# Refining an antibody against a Piwi domain-containing protein

The surface this antibody covers is a short helix, a neighbouring strand and the loops around them, on a Piwi domain-containing protein from Rhizophagus. The binder is an Fv, made of heavy and light variable domains. All structures and outcomes here are model predictions, untested by experiment.

Target sequence: MALLQVDPRQLLYSQCCVKPSFKDGKTVEDTITGLVNGTLSPENIPIMRVCILPDGTMHSLDNRRLYAFKEAINRGGTFKTVTVERSSNLNSLKWKMNNSSSENWSQVVVKFNCRPYRN

Starting binder: VH: QVQLVQSGAEVKKPGASVKVSCKGSGYRFKVHEVHWVRQAPGQRLEWIGEIFPILLDIKYNQKFKGRVTLTVDISASTAYMELSSLRSEDTAVYYCARLDGPGRLSALDIWGQGTLVTVSS VL: DVVMTQSPLSLPVTPGEPASISCRSSQSLVDSDGNTALNWYLQKPGQSPQLLIYGASNRFSGVPDRFSGSGSGTDFTLKISRVEAEDVGVYYCMQTLQTPYTFGQGTKVEIK

This is the structural model for those sequences.
């Protein structure tokens, strides 16, 4: 199990949108705010999983966390890197990418009715 | 219109190699698996392997281990299958097919027109 | 390798009558999510295969409702309720549970 230090701004998404809340009911916005003002450390966020492509590009399997990290840095958070776990779960990545309308996975849209994949 | 268009028929001698192309259009080529399947005269369909273009995730039928190579050129939306050390029993129609399906159905929904490869001594 | 066995291998039919094709796998095709990794294809004379049924029982888009699939585990059936002239060709079942993916021998449906 390989852990890496990465700059979240160098990571791509695997989805075109994310919901504004995590499964446990905490909001993505509260996570961003805590990361910006320092009441929440990146180390307190469940570790984000990433897949590394042959060309060296990295995609997150945990898109809400990536969005929160990117936004926190953009809004003036003082951390520059986060610990991520390299995932070999290419099937999960394929499924997300196959079902995403994103052209290059550089951005996501936050929306309540996000359907990150086709049914 | 979603389609896969393959290169033309080939006639080869035993021991040679063949490279068949498969050009996809009308869909996002880079995020759909391309599968290769062959059919010898009068025989059942036989799966050769698969490639996921943007990830370069490749799987081969072990029957062809060491003789088959799958590649892609994403900018040309084209997949390639190269089969080396050809034998007379490799005479077949070679198909490419796209994996797609609503959700998790893993079905080959679009097939190329087929490429006849004839290996004769 | 998962062995797929079809019966009959030849099925002469009269137009308007039903047809039934059996496919049996050497092991269960139910995956860890409870889905069944069994597809049916038709290869009309001189053509590439075309998808009819996926997941054992789901008709692919554009496939007439006279085609239906059933079964689970190791025993599967494709039925054509009223055979039409355009239905002639070779029918194949295919498993996609594990590599190498494998096909049945084919069932040739022809007008008698």

Numbering is sequential along each chain and follows no antibody scheme.

At the start, the contacts come from heavy loops CDR-H1 and CDR-H2. Heavy Glu33 and Asp57 form salt bridges with target Lys94, while heavy Arg28, Lys30, Val31 and Ile54 gather around target Trp105. Each step modifies the incumbent, the best design so far.

## Heavy Arg28 to Pro and Arg104 to Lys

Does pairing Pro28 with Lys104 improve on the starting design? No, predicted binding declines.

Heavy Arg28 hydrogen-bonds to the backbone of target Ser100 and Ser102, which proline cannot do, while heavy Arg104 has no steady contact. The variant has no reliable pose, so the cause is uncertain.

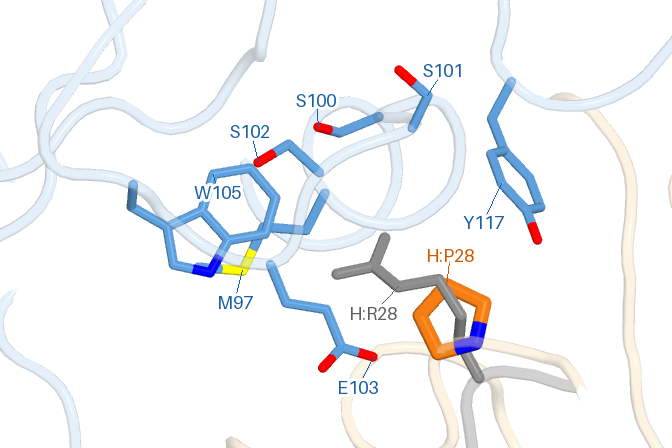
Heavy Arg28 to Pro, with the old side chain gray, the new one orange, and target residues including Ser100, Ser102 and Trp105 blue. Only one of the repeated predictions is pictured each time, with dashes for its possible hydrogen bonds; the text goes by what most predictions agree on, which may be fewer bonds.

## Heavy Lys30 to His

Does the His30 variant lose affinity? Yes, modelled affinity is lost.

Heavy Lys30 hydrogen-bonds to the backbone of target Glu103 and rests on Trp105. The shorter histidine may not reach, though no dependable structure confirms this.

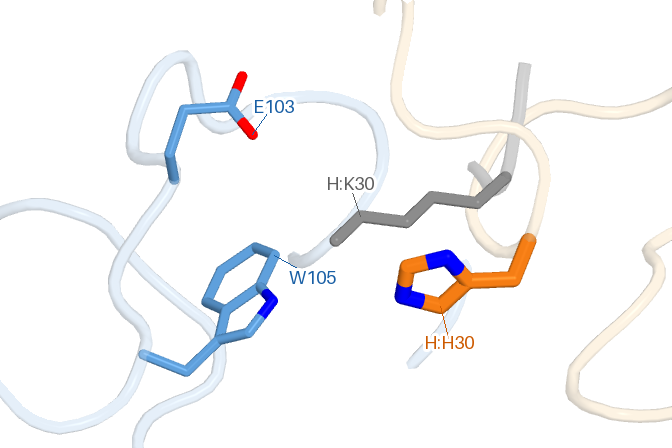
Heavy Lys30 to His beside target Glu103 and Trp105.

## Heavy Arg28 to Leu and Arg104 to Gly

Judge the variant with Leu28 and Gly104: does binding drop? Yes, it is predicted to drop.

Leucine cannot reproduce the hydrogen bonds of heavy Arg28, and glycine may loosen CDR-H3. The complex cannot be placed confidently, and either substitution could be responsible.

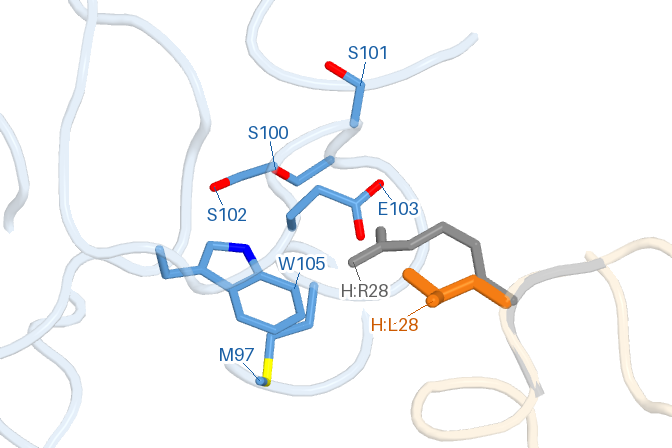
Heavy Arg28 to Leu, overlaid on the earlier pose, near target Ser100, Ser102 and Trp105.

## Heavy Leu55 to Ala and Gly101 to Tyr

Does Ala55 with Tyr101 retain, exceed or fall short of the incumbent's binding? It exceeds it in the prediction, and both substitutions carry forward.

Heavy Leu55 lies against target Leu53, Leu93 and Lys94, whereas alanine only grazes that area. Heavy Gly101 has no steady contact, but tyrosine covers target Lys94, Trp95 and Asn98, and its backbone hydrogen-bonds to Asn98. Heavy Asp100 gains a bond to that asparagine too, while heavy Lys30 and Val31 lose hydrogen bonds. The new aromatic packing plausibly outweighs the losses, although the substitutions are not separated.

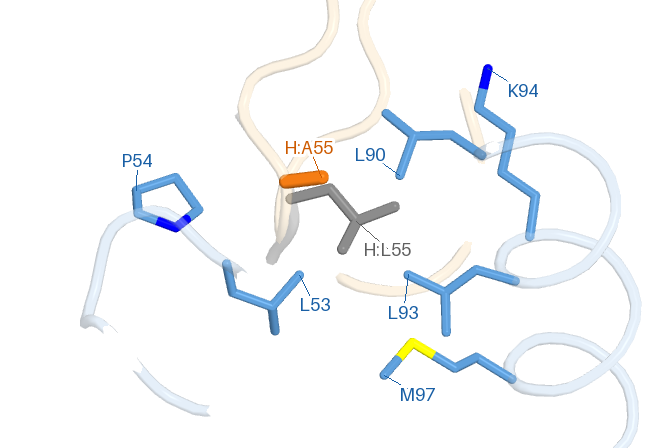
Heavy Leu55 to Ala among target Leu53, Leu90, Leu93 and Lys94.

## Heavy Phe52 to Thr and Ile54 to Leu

What is the effect of Thr52 with Leu54? Strongly negative for predicted binding.

Heavy Phe52 presses on target Lys94, and heavy Ile54 fits against target Leu53, Met97 and Trp105. Removing the ring and moving a branch may spoil this hydrophobic fit, but the new arrangement is unresolved.

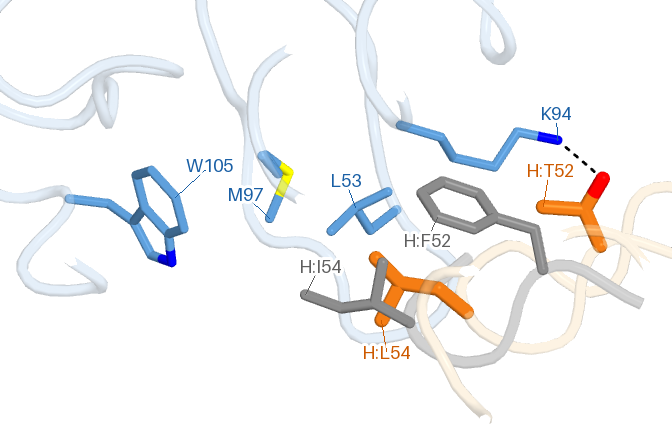
Heavy Phe52 to Thr and Ile54 to Leu with target Leu53, Lys94, Met97 and Trp105.

## Heavy Arg28 to Asn and Arg104 to Gly

Do Asn28 and Gly104 improve on the incumbent? No, computed binding declines.

Asparagine merely brushes the target loop that heavy Arg28 hydrogen-bonds to. In this incumbent, heavy Arg104 leans on target Trp95, which glycine scarcely reaches. Heavy Tyr101 also loses its backbone bond to target Asn98, so shortening either side chain may contribute.

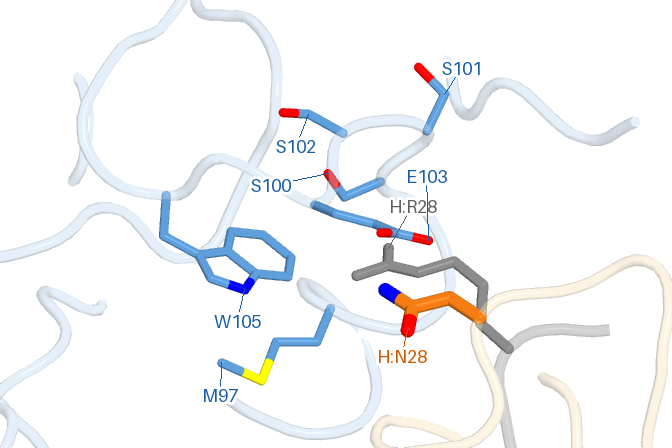
Heavy Arg28 to Asn near target Ser102, Glu103 and Trp105.

## Heavy Lys59 to Thr and Arg104 to Leu

Do Thr59 and Leu104 cost affinity? Yes, a large loss is predicted.

Threonine removes a positive charge near target Lys94, which looks helpful on paper, while leucine replaces the arginine lying on target Trp95. Without a trustworthy pose, contacts cannot explain the loss.

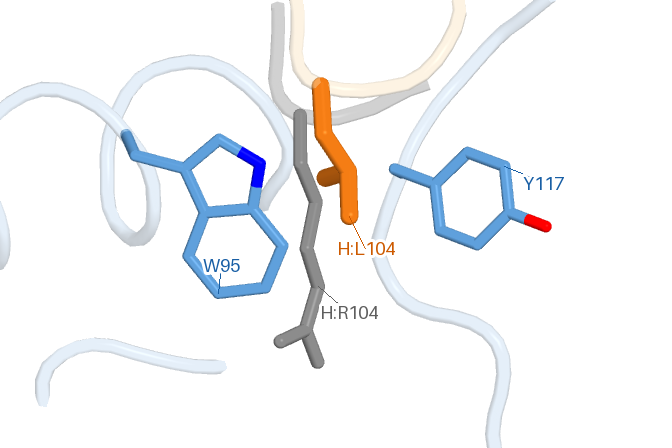
Heavy Arg104 to Leu beside target Trp95 and Tyr117.

## Heavy Val31 to Phe and Glu50 to Asp

Does binding drop with Phe31 and Asp50? Yes, modelled binding drops.

Heavy Val31 touches target Met97 and Trp105, whereas phenylalanine touches Glu103 and Trp105. Heavy Arg28 and Lys30 both leave that tryptophan, suggesting crowding, although Lys30 gains a salt bridge to target Glu103. Heavy Asp50 also gives up glutamate's faint contact with target Lys94.

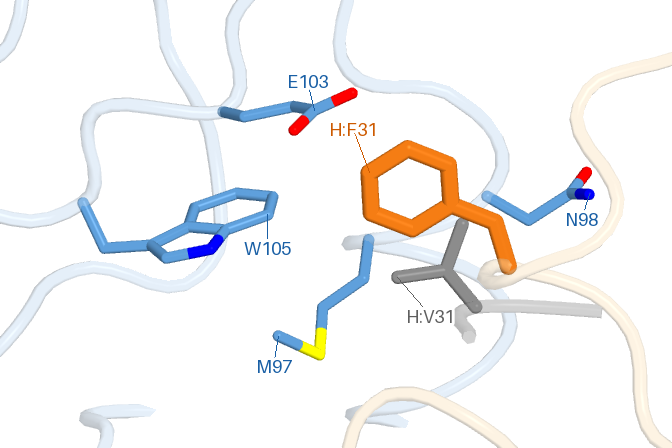
Heavy Val31 to Phe with target Met97, Glu103 and Trp105.

## Heavy Ile54 to Asp and Asp57 to Lys

Does Asp54 with Lys57 match, beat or fall short of the incumbent? Its predicted binding falls far short.

No convincing pose emerges, but chemistry suggests two problems. Heavy Asp54 brings a charge to the hydrophobic patch around target Met97, and heavy Lys57 replaces a salt bridge to target Lys94 with a like charge.

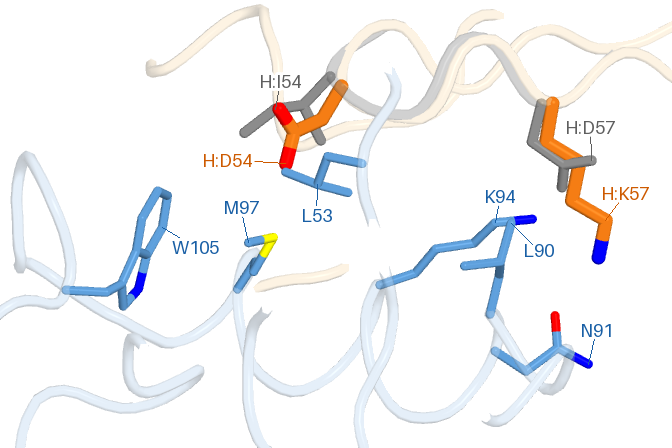
Heavy Ile54 to Asp and Asp57 to Lys, overlaid on the earlier pose, near target Leu90, Lys94 and Met97.

## Heavy Arg104 to Trp

What is the predicted effect of Trp104 on binding? Negative.

Tryptophan keeps arginine's contact with target Trp95 and adds Asn99, Arg115, Pro116 and Arg118. However, heavy Tyr101 loses its packing on target Lys94 and its backbone bond to Asn98. The bulky ring seems to gain surface at its neighbour's expense.

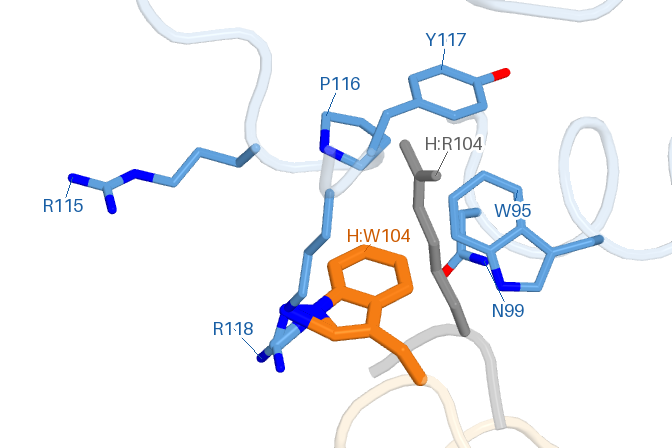
Heavy Arg104 to Trp among target Trp95, Asn99, Pro116 and Arg118.

## Heavy Lys59 to Thr

Does Thr59 alone improve on the incumbent? No, binding is expected to decline.

Threonine removes the like charge near target Lys94 and makes no steady contact, while heavy Arg104 picks up target Tyr117. These contacts do not explain the decline. Its smaller size does suggest that heavy Leu104 adds to the damage in the earlier pairing.

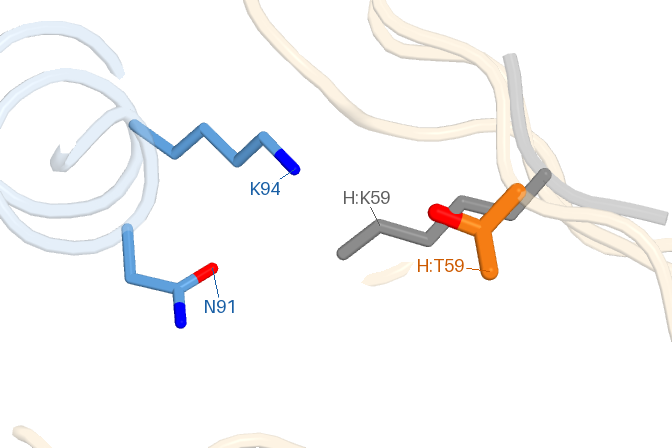
Heavy Lys59 to Thr near target Asn91 and Lys94.

## Heavy Glu50 to Asp and Ile54 to Met

Is affinity lost with Asp50 and Met54? Yes, computed affinity falls sharply.

Methionine keeps isoleucine's contacts with target Met97 and Trp105 but misses Leu53, and heavy Asp50 again loses touch with target Lys94. Heavy Arg28 and Lys30 come off target Trp105, as in the other Asp50 variant, so methionine cannot take the blame alone.

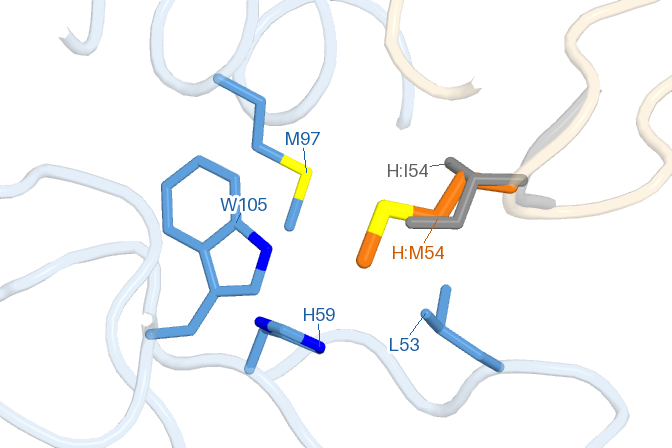
Heavy Ile54 to Met with target Leu53, Met97 and Trp105.

## Heavy Val31 to Asn and Phe52 to Trp

Judge Asn31 with Trp52: does binding drop? Yes, steeply, in the prediction.

Asparagine trades valine's packing on target Met97 and Trp105 for a bond to the Met97 backbone and contact with Asn98. Tryptophan spreads beyond target Lys94 to Leu53, Leu93 and Met97. Meanwhile, heavy Arg28 releases target Ser102 and Trp105, and heavy Leu56 leaves target Pro54, so the new contacts may displace useful ones.

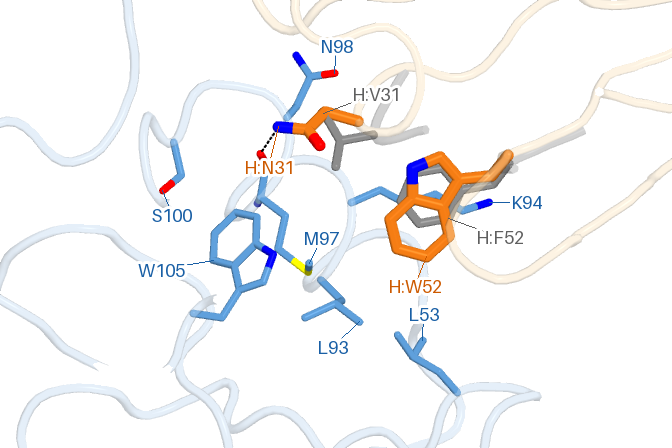
Heavy Val31 to Asn and Phe52 to Trp around target Lys94, Met97 and Asn98.

## Heavy Tyr101 to Phe

Does Phe101 retain, exceed or fall short of the incumbent's binding? It is predicted to fall far short.

Without the hydroxyl, the ring still meets target Trp95 and Asn98 but no longer Lys94, and heavy Asp100 loses its bond to target Asn98. The hydroxyl may help seat the loop, although no hydrogen bond of its own is evident.

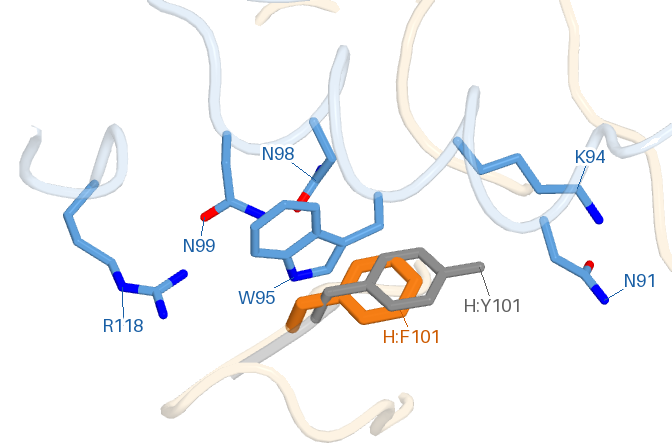
Heavy Tyr101 to Phe beside target Lys94, Trp95 and Asn98.

## Heavy Asp100 to Lys

What is the effect of Lys100? Strongly positive for modelled binding, and this variant becomes the incumbent.

Aspartate hydrogen-bonds to target Asn98, whereas the longer lysine reaches the backbone of target Tyr117 and Asn119. New backbone bonds also join heavy Leu99 to target Asn98, and heavy Tyr101 and Gly103 to target Asn99. Lysine's amine suits the carbonyl oxygens of the target's tail, and probably helps settle CDR-H3 against the helix.

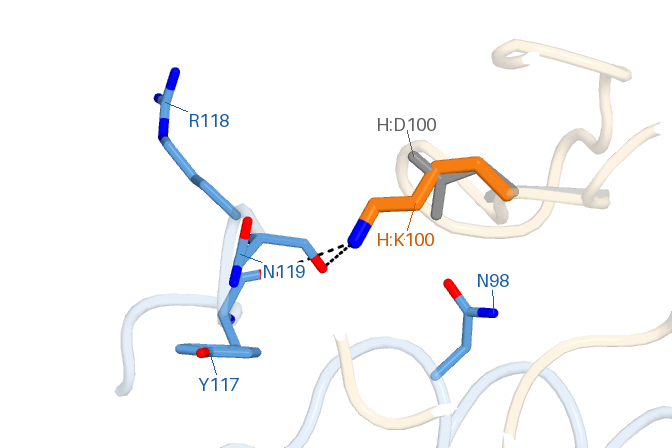
Heavy Asp100 to Lys with target Asn98, Tyr117 and Asn119.

## Heavy Arg28 to Phe and Glu33 to Asp

Do Phe28 and Asp33 improve on the incumbent? Yes, predicted binding improves, and both are kept.

Heavy Arg28 by now bonds only to the backbone of target Ser102, whereas phenylalanine lies across Ser101, Ser102, Glu103 and Tyr117. Heavy Asp33 preserves glutamate's packing and salt bridge with target Lys94, though heavy Asp57 loses its bridge. Target Asn98 gains bonds with heavy Val31 and Lys100 and loses that with heavy Leu99. Broader packing is a plausible cause, but neither substitution is tested alone.

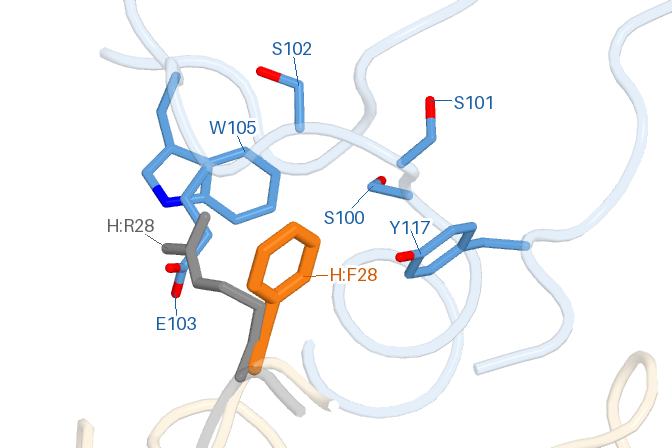
Heavy Arg28 to Phe near target Ser101, Ser102, Glu103 and Tyr117.

## The resulting design

The best design overall carries heavy Phe28, Asp33, Ala55, Lys100 and Tyr101, with the light chain unchanged. It is predicted to bind far better than the start, through a confidently modelled interface.

Final binder: VH: QVQLVQSGAEVKKPGASVKVSCKGSGYFFKVHDVHWVRQAPGQRLEWIGEIFPIALDIKYNQKFKGRVTLTVDISASTAYMELSSLRSEDTAVYYCARLKYPGRLSALDIWGQGTLVTVSS VL: DVVMTQSPLSLPVTPGEPASISCRSSQSLVDSDGNTALNWYLQKPGQSPQLLIYGASNRFSGVPDRFSGSGSGTDFTLKISRVEAEDVGVYYCMQTLQTPYTFGQGTKVEIK

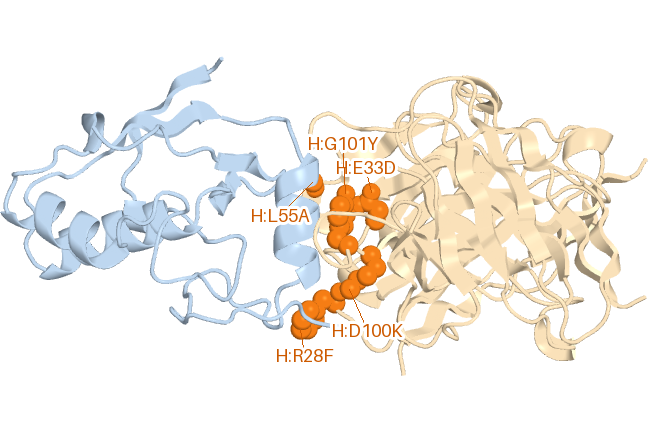
The whole final complex, with the target pale blue, the binder pale orange and side chains that differ from the start as orange spheres.

## What this target wants from a binder

The predictions favor a heavy-chain interface centred on target Lys94 through Asn99 and extending to the tail at Tyr117 and Asn119. The clearest preferences are in CDR-H3: a long, positive hydrogen-bond donor at heavy position 100, and tyrosine rather than phenylalanine at 101.

Paired substitutions give less certain guidance. On the heavy chain, they favor an aromatic ring at 28, compact valine at 31, an acid at 33 facing target Lys94, and hydrophobic Phe52 and Ile54, with alanine sufficient at 55. Heavy Lys30, Glu50, Asp57, Lys59 and Arg104 fare better than the replacements tried.

The predictions argue against charge in the patch around target Met97, extra positive charge beside target Lys94, and bulky side chains that add contacts while dislodging their neighbours.